Nanobody substitutions at the surface of LpqN

The binder covered a patch of the mycobacterial lipoprotein LpqN formed by several β-strands, a neighboring helical stretch and the loops around them. This surface mixed aliphatic and aromatic side chains with polar groups and exposed backbone.

Target sequence: MDDPKAPAVKIPVPAGWSTVDKDKLPDYAFEALVYGAPEFAADPPNVVALWSKLSGQVDPRKILELAPGELRNLPNYVPTNAGEAGTLGGHPSYTLGGTFVRGGATRSIAQTTIEVPAPDGLYVLQLNFDGPVAASQVLAAATDEIDRGTTITDPSSS

Starting nanobody sequence: DVQLVESGGGSVQAGGSLRLSCAASGRNPLVAHMAWFRQAPGKEREFVVAINLNNGKTSYADSVKGRFTISVDNAKDTVYLQMNSLKPEDTAVYYCAAGLNHVRSETYVAYWGLGTQVTVSS

A model of the two together, with the target as the first chain:
Amino acid sequence: MDDPKAPAVKIPVPAGWSTVDKDKLPDYAFEALVYGAPEFAADPPNVVALWSKLSGQVDPRKILELAPGELRNLPNYVPTNAGEAGTLGGHPSYTLGGTFVRGGATRSIAQTTIEVPAPDGLYVLQLNFDGPVAASQVLAAATDEIDRGTTITDPSSS
Amino acid sequence: DVQLVESGGGSVQAGGSLRLSCAASGRNPLVAHMAWFRQAPGKEREFVVAINLNNGKTSYADSVKGRFTISVDNAKDTVYLQMNSLKPEDTAVYYCAAGLNHVRSETYVAYWGLGTQVTVSS
Repeated sequence: MDDPKAPAVKIPVPAGWSTVDKDKLPDYAFEALVYGAPEFAADPPNVVALWSKLSGQVDPRKILELAPGELRNLPNYVPTNAGEAGTLGGHPSYTLGGTFVRGGATRSIAQTTIEVPAPDGLYVLQLNFDGPVAASQVLAAATDEIDRGTTITDPSSS
Repeated sequence: DVQLVESGGGSVQAGGSLRLSCAASGRNPLVAHMAWFRQAPGKEREFVVAINLNNGKTSYADSVKGRFTISVDNAKDTVYLQMNSLKPEDTAVYYCAAGLNHVRSETYVAYWGLGTQVTVSS
């Protein structure tokens, strides 16, 4: 259930991906996608979209400066890129990715962090792309398509 | 830089209570959620409870629901874990965790404490 004061976010669904039903999402996620290929059926590549609303005086430059630490602190994290500042849906963003180890298995992960000012605070959206390392090319393609195609609409426009 | 310092661990008989504290210093905007995890000997670290510092919403692991309560002080610098009706299987090192988004999964944790030992004897 979306917060009516939150920005409206539309995430494109790449070919081979599907949305997770709203009633199966954890309460902290507003959207999730899974890749439906049979070779990954036991551990599907996934996208999870999260937001946090920050109240008070928050320097938005600090969000994008500090957020990459979430990935860089993962066990045995190895970057596949240096990270990149950009824009998503017309808002400042930062994207990075790499691999890490969980439960003895190497996983591929990427994260895009977007800051969206609103009258009642700062919304920080994160798109988390996660899967087995064998799916890294599928995840990279989805990251690129989703980062380029995601739109963000001010909630006052509805 | 954020530092998380746990305290309040110790030994207690089964059925007893303990209260853990986690003081957060050097807070930054990434500390929007705080959580407790625990690691029993020979087991993987597991989620216990989380709180969203902005709106107060909580999330508990099924194994502790009804026995454990997370709370936060008025300044939102310290979170507490009240542990009641303790069982030997609650014996573990308890870790404080913090991050920007939900910290139910270790994957999204930006900051960890060093942990505090809780031992529950029968």

Residues are numbered sequentially along each chain, not by an antibody scheme. All structures and changes in binding described here were computed, and none was measured in the lab.

At the start, the binder's CDR1 loop lay against the target's helical stretch from Ile63 to Ala67, and CDR2 touched target Lys53. CDR3 ran across the strands carrying target Leu50, Ser52, Val124, Gln126 and Asn128. Each step began from the best design so far and was judged against it.

Step 1. N54W replaced a CDR2 asparagine that hydrogen-bonded to the backbone of target Lys53. The variant was predicted to bind more loosely, and the starting design was retained. The model could not place it on the target with confidence, so its contacts are unknown. A bulky indole may have been hard to accommodate where a small polar side chain had sat.

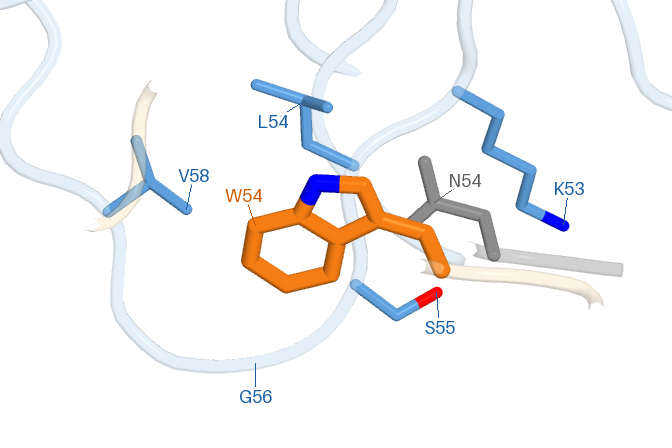
N54W is shown near target Lys53, Leu54 and Ser55, with the old side chain in gray, the new one in orange and target residues in blue. The close-ups each come from a single predicted structure, whose polar contacts are dashed; the text follows the consensus of the predictions, so the two can differ.

Step 2. N101F, S105H and T107L changed CDR3 together. Binder Asn101 had rested on target Leu50 and hydrogen-bonded to Gln126, Ser105 had no lasting contact, and Thr107 had hydrogen-bonded to target Arg102. As a result of these substitutions, a large amount of predicted affinity was gained, and all were carried forward. The binder shifted on the target, and its Phe101 spread over target Leu50, Trp51, Ser52, Val124, Leu125 and Gln126. Binder Leu107 packed against target Leu74, Phe100, Ile109 and Asp130, with its backbone hydrogen-bonded to Gln111, while His105 hydrogen-bonded to target Arg102. Binder Glu44 and Glu106 also gained contacts, and Asn54 lost its hydrogen bond. Burying more nonpolar surface probably helped, but this step alone could not divide the credit.

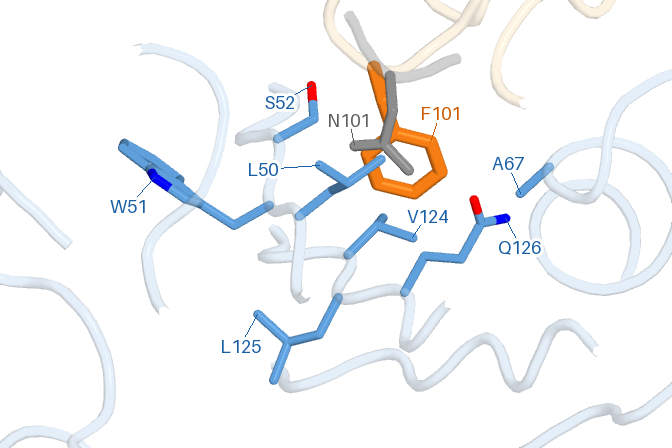
N101F is shown with target Leu50, Trp51, Ser52, Val124, Leu125 and Gln126.

Step 3. A32V enlarged a CDR1 residue that only grazed target Ser52. Applied to the best design so far, it was predicted to favor binding and was kept. The valine brushed both Ser52 and Leu54 of the target. Such light contact explains little, although the added methyl groups may have filled a small gap or steadied the loop.

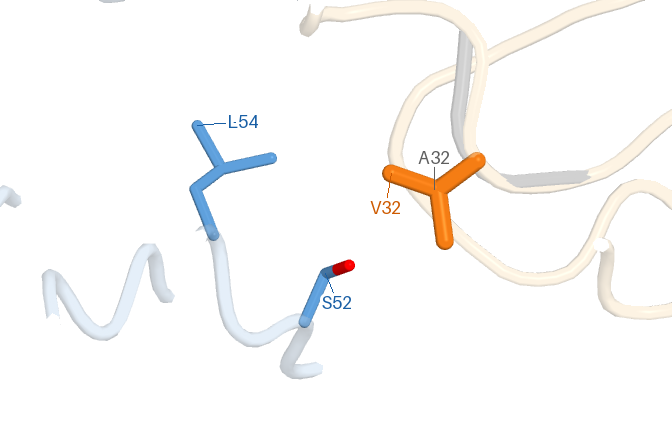
A32V is shown beside target Ser52 and Leu54.

Step 4. L30I altered a CDR1 leucine lying on target Ile63 and Leu66, and Y111K replaced a CDR3 tyrosine that skimmed target Leu66 and Glu70. The computed verdict was better, and both joined the best design so far. Binder Ile30 now sat on target Leu66 and Ala67, and its neighbor Pro29 regained a contact with Ile63 lost in step 2. Binder Lys111 only lightly touched target Glu70. A better fit along the helix or a positive charge near that glutamate could have contributed, but the two were not separated.

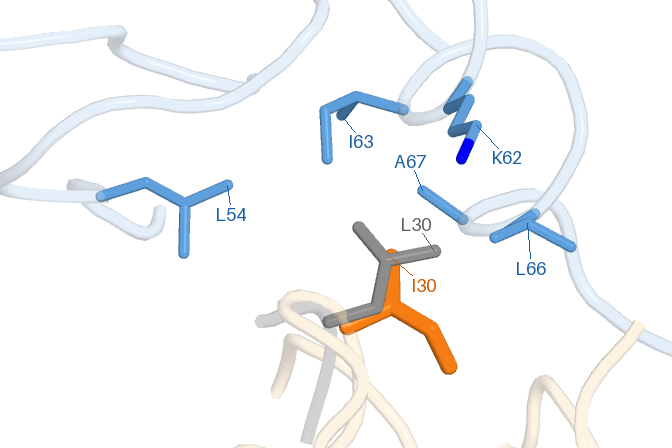
L30I is shown with target Ile63, Leu66 and Ala67.

Step 5. I30V shortened the binder isoleucine resting on target Leu66 and Ala67. In terms of predicted binding, this was neither a gain nor a loss, and Ile30 stayed. The valine kept those contacts and also reached target Ile63. This face of the helix seemed to accept either branched hydrophobic side chain.

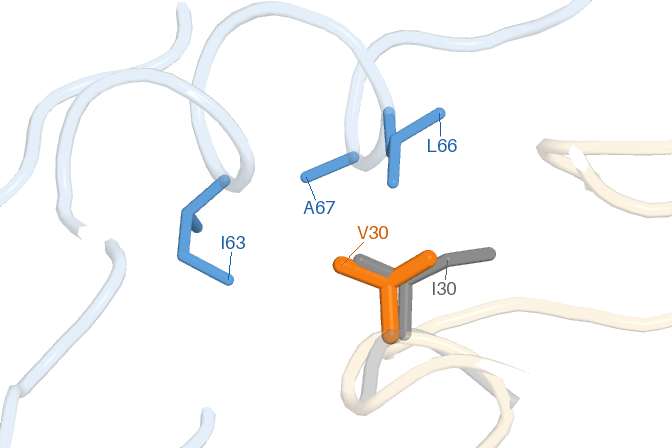
I30V is shown against target Ile63, Leu66 and Ala67.

Step 6. F101N restored the original asparagine in place of the binder ring covering target Leu50 to Ser52 and Val124 to Gln126. The modelled outcome was a steep decline in binding, so Phe101 remained. No reliable pose emerged. Because this substitution came alone, it showed that the design depended on Phe101, probably because a small polar amide cannot cover the same stretch of strands.

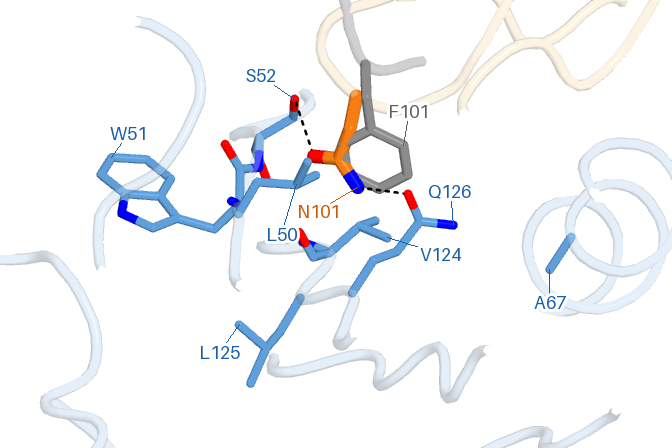
F101N is shown among target Leu50, Trp51, Ser52, Val124 and Gln126.

Step 7. F101N was paired with K111Y, removing both the binder's ring on the strands and its lysine at the edge of target Glu70. This variant was predicted to bind much more loosely and was set aside. Binder Asn101 touched target Leu50 and hydrogen-bonded to Ser52 and Gln126, while Tyr111 grazed target Asn73. The new hydrogen bonds apparently did not repay the lost packing, as often happens when polar groups must give up water to pair. F101N had been very costly alone, so the tyrosine's share was unclear.

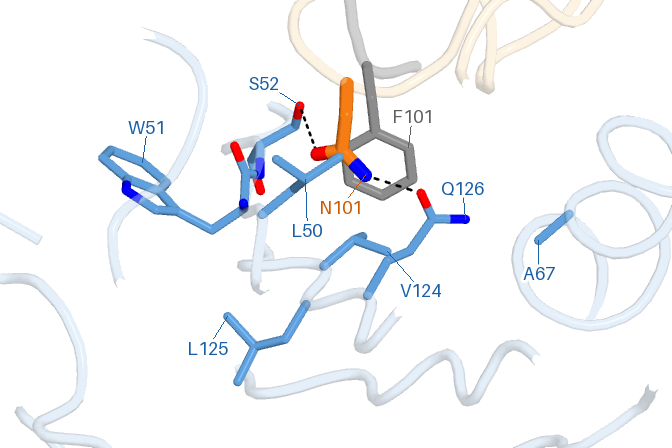
F101N is shown with target Leu50, Ser52, Val124 and Gln126.

Step 8. V32G, E106D and A110Y came together. Binder Val32 had brushed target Leu54, Glu106 had packed on target Leu74 and formed a salt bridge with Arg102, and Ala110 had lain lightly along target Leu66 to Glu70. Much predicted affinity was lost, and none of them was kept. Binder Gly32 still grazed Leu54, but Asp106 held no steady contact. Binder Tyr110 packed on target Leu66 and hydrogen-bonded through its backbone to Asn73, while Pro29 and Ile30 lost contacts around the helix. Aspartate may have been too short to reach the arginine, and tyrosine may have displaced CDR1, though neither was tested alone.

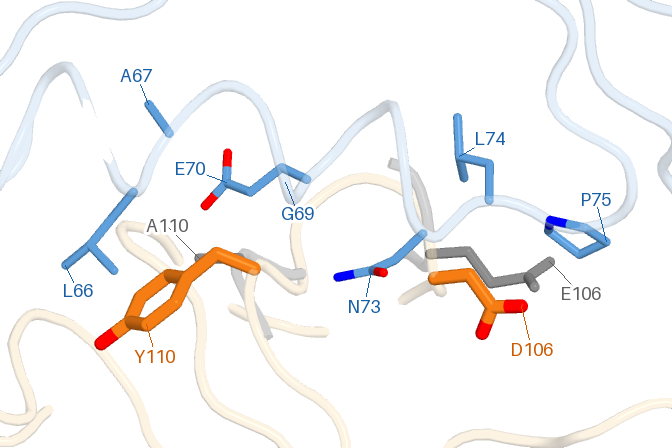
A110Y and E106D are shown with target Leu66, Glu70, Asn73 and Leu74.

Step 9. N28Q lengthened a CDR1 asparagine that made only glancing contact with target Leu66. The substitution was computed to be binding-neutral and was not adopted. Glutamine touched Leu66 just as faintly, suggesting that an extra methylene mattered little at this rim of the interface.

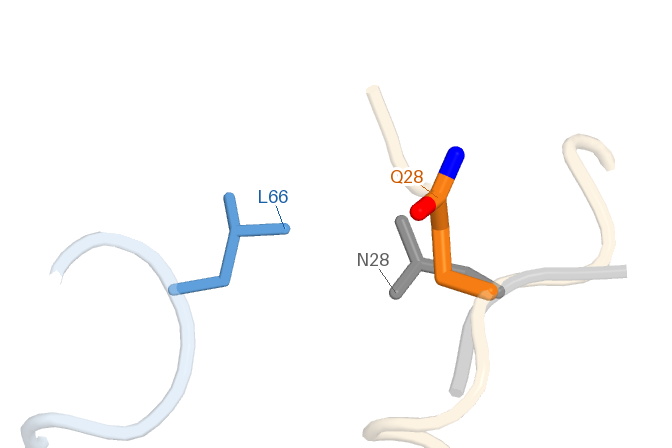
N28Q is shown next to target Leu66.

Step 10. E106W replaced the binder glutamate that lay on target Leu74 and paired with Arg102. The predicted verdict was far worse, and Glu106 stayed. The tryptophan packed against target Leu74, Phe100 and Arg102, but the salt bridge was gone. Binder Glu44, in the framework, also lost its packing on Arg102 and its hydrogen bond to the backbone of target Gly103. A new salt bridge between binder Lys111 and target Glu70 did not make up for this. Together with step 8, the result suggested that this site needed a negative charge with enough reach, more than it needed extra hydrophobic surface.

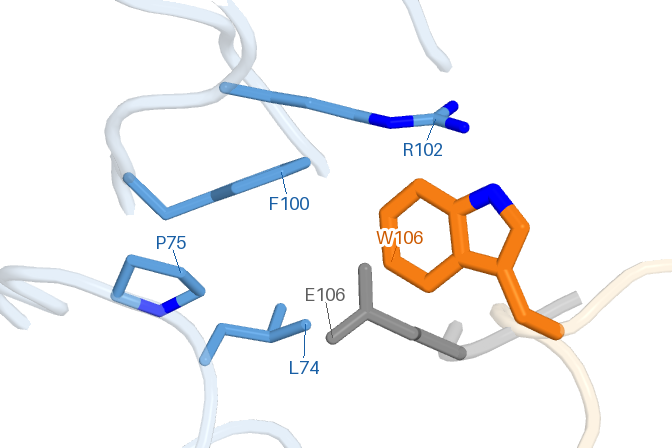
E106W is shown with target Leu74, Pro75, Phe100 and Arg102.

Step 11. L100S and V109A reduced two CDR3 side chains. Binder Leu100 had packed on target Ser52, Leu54 and Val124 and hydrogen-bonded through its backbone to Ser52, while Val109 had shared a backbone hydrogen bond with target Glu70. In predicted binding, the pair was a long step backward and was dropped. The binder had no dependable placement. Serine probably left a hydrophobic spot uncovered, and alanine may have supported the loop less well, but their effects could not be told apart.

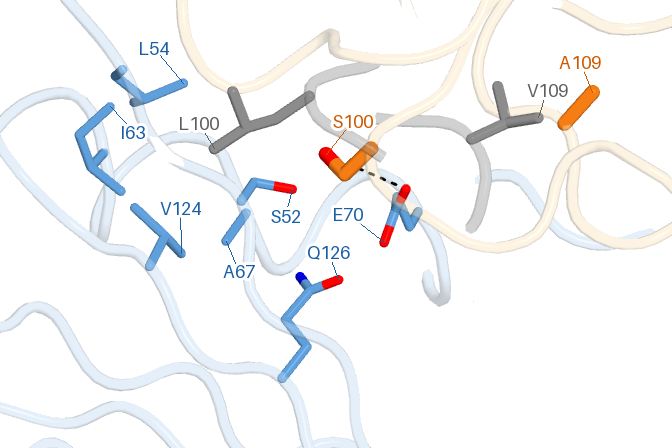
L100S and V109A are shown with target Ser52, Leu54, Glu70 and Val124.

Step 12. E106Y, Y108L and A110V were applied to CDR3. Binder Glu106 had engaged target Leu74 and Arg102, Tyr108 had rested on target Leu50 and Asn128, and Ala110 had skimmed target Leu66 to Glu70. The modelled outcome was a large decline in binding, leaving the best design so far unchanged. The pose was too uncertain to yield contacts. Losing the charge at binder position 106 could have been enough, judging from step 10, so little can be concluded about the other two substitutions.

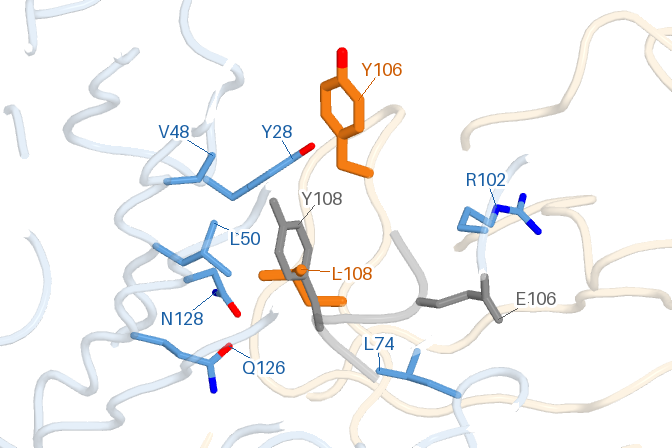
E106Y and Y108L are shown with the variant laid onto the earlier design's pose, near target Leu50, Leu74, Arg102 and Asn128.

Step 13. F101V put a small branched side chain in place of the binder ring spanning the target's Leu50 and Gln126 strands. The variant was expected to bind more loosely and was not kept. Valine held on to target Leu50, Trp51 and Gln126 but missed Ser52, Val124 and Leu125, and the CDR1 contacts rearranged. The penalty was milder than with asparagine, which suggested that nonpolar character helped but that valine was too small to fill the site.

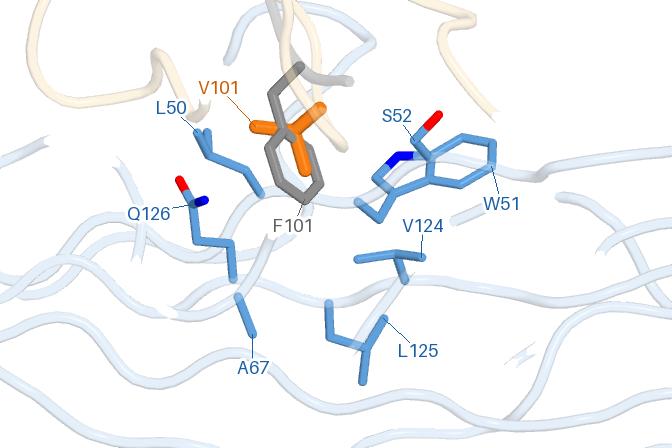
F101V is shown with target Leu50, Trp51, Ser52, Val124 and Gln126.

Step 14. F101R exchanged the same ring, lying across target Leu50 to Ser52 and Val124 to Gln126, for arginine. Predicted affinity fell sharply, and Phe101 was retained. The model settled on no trustworthy pose. Size alone was evidently not enough, probably because burying a charge on this uncharged patch was costly.

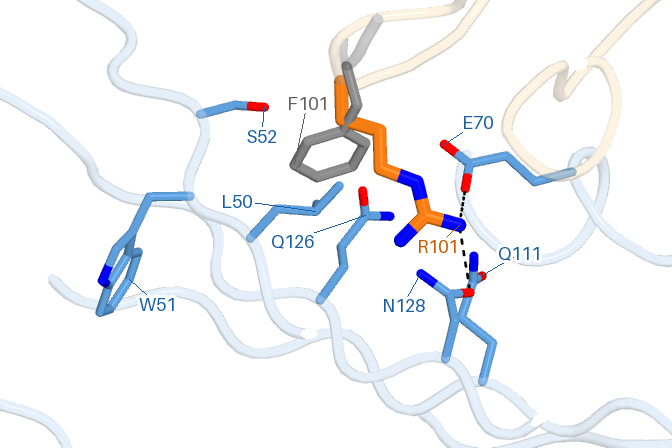
F101R is shown near target Leu50, Trp51, Ser52 and Gln126.

Step 15. K57R, F101L and A110S were combined. Binder Lys57, in CDR2, had formed a salt bridge with target Asp27, Phe101 had covered the strands, and Ala110 had grazed target Leu66 to Glu70. The combination was predicted to be about neutral for binding and was not carried forward. Binder Arg57 made no lasting contact, Leu101 packed on target Leu50, Trp51 and Gln126, and Ser110 hydrogen-bonded to the backbone of target Ala67. Leucine touched the same residues as valine had, so the contacts alone do not explain the different outcome. Its larger volume may have filled the site better, or the serine's hydrogen bond may have offset a loss.

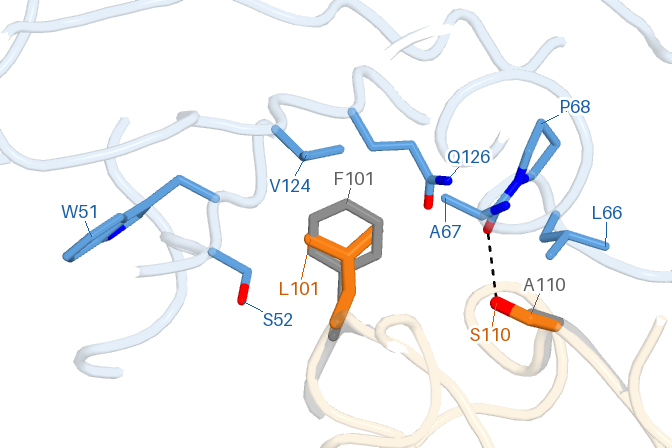
F101L and A110S are shown with target Trp51, Ser52, Ala67, Val124 and Gln126.

Step 16. L100Q, H102F and A110D changed binder residues that had touched, respectively, target Ser52, Leu54 and Val124, target Tyr28, and the stretch from Leu66 to Glu70. The computed verdict was far worse, and the variant was discarded. It could not be positioned confidently. Glutamine may have suited the hydrophobic spot poorly, and aspartate may have been repelled by target Glu70, but no single substitution could be blamed.

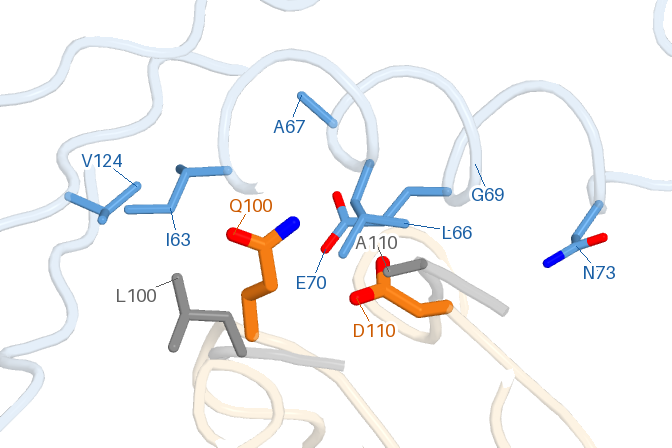
L100Q and A110D are shown with target Leu66, Ala67, Glu70 and Val124.

The best design overall was the one reached in step 4, carrying L30I, A32V, N101F, S105H, T107L and Y111K. It was predicted to bind far better than the starting nanobody, and its interface was modelled with confidence.

Final sequence: DVQLVESGGGSVQAGGSLRLSCAASGRNPIVVHMAWFRQAPGKEREFVVAINLNNGKTSYADSVKGRFTISVDNAKDTVYLQMNSLKPEDTAVYYCAAGLFHVRHELYVAKWGLGTQVTVSS

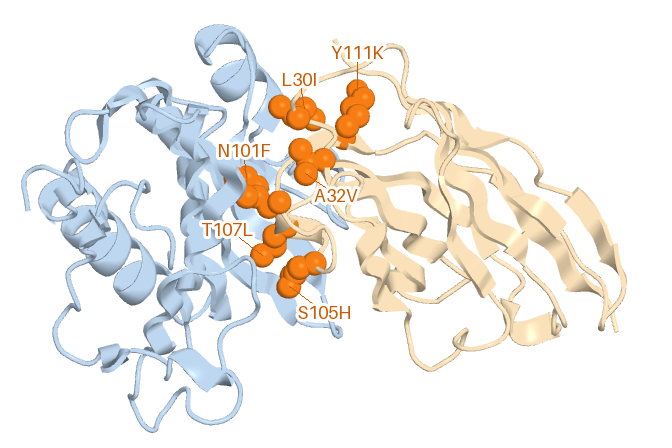
The whole final complex is shown with the target in pale blue, the binder in pale orange and the side chains that differ from the start as orange spheres.

The predictions favored a binder whose CDR3 laid hydrophobic side chains across the target's strands. The clearest need was a large nonpolar residue at binder position 101, over target Leu50 to Ser52 and Val124 to Gln126. Phenylalanine served well, and leucine was tolerated in one combination. Binder Leu100 on target Leu54 and Val124, Leu107 on target Leu74, Phe100 and Ile109, and Tyr108 on target Leu50 and Asn128 extended this packing, although none was tested alone. Against the helix, isoleucine or valine suited binder position 30, and nearby, valine was preferred to alanine at position 32.

Around this core, the predictions favored glutamate at binder position 106, which joined framework Glu44 in pairing with target Arg102. In the final model, binder Arg45 hydrogen-bonded to target Asn73 and Arg102, and the backbones of Val109 and Trp112 to target Glu70. The changes to avoid were a small, polar or charged residue at binder position 101, loss of the glutamate at 106, and tryptophan at 54. Polar residues at 100 and anything larger than serine at 110 also called for caution, though they were seen only in combinations.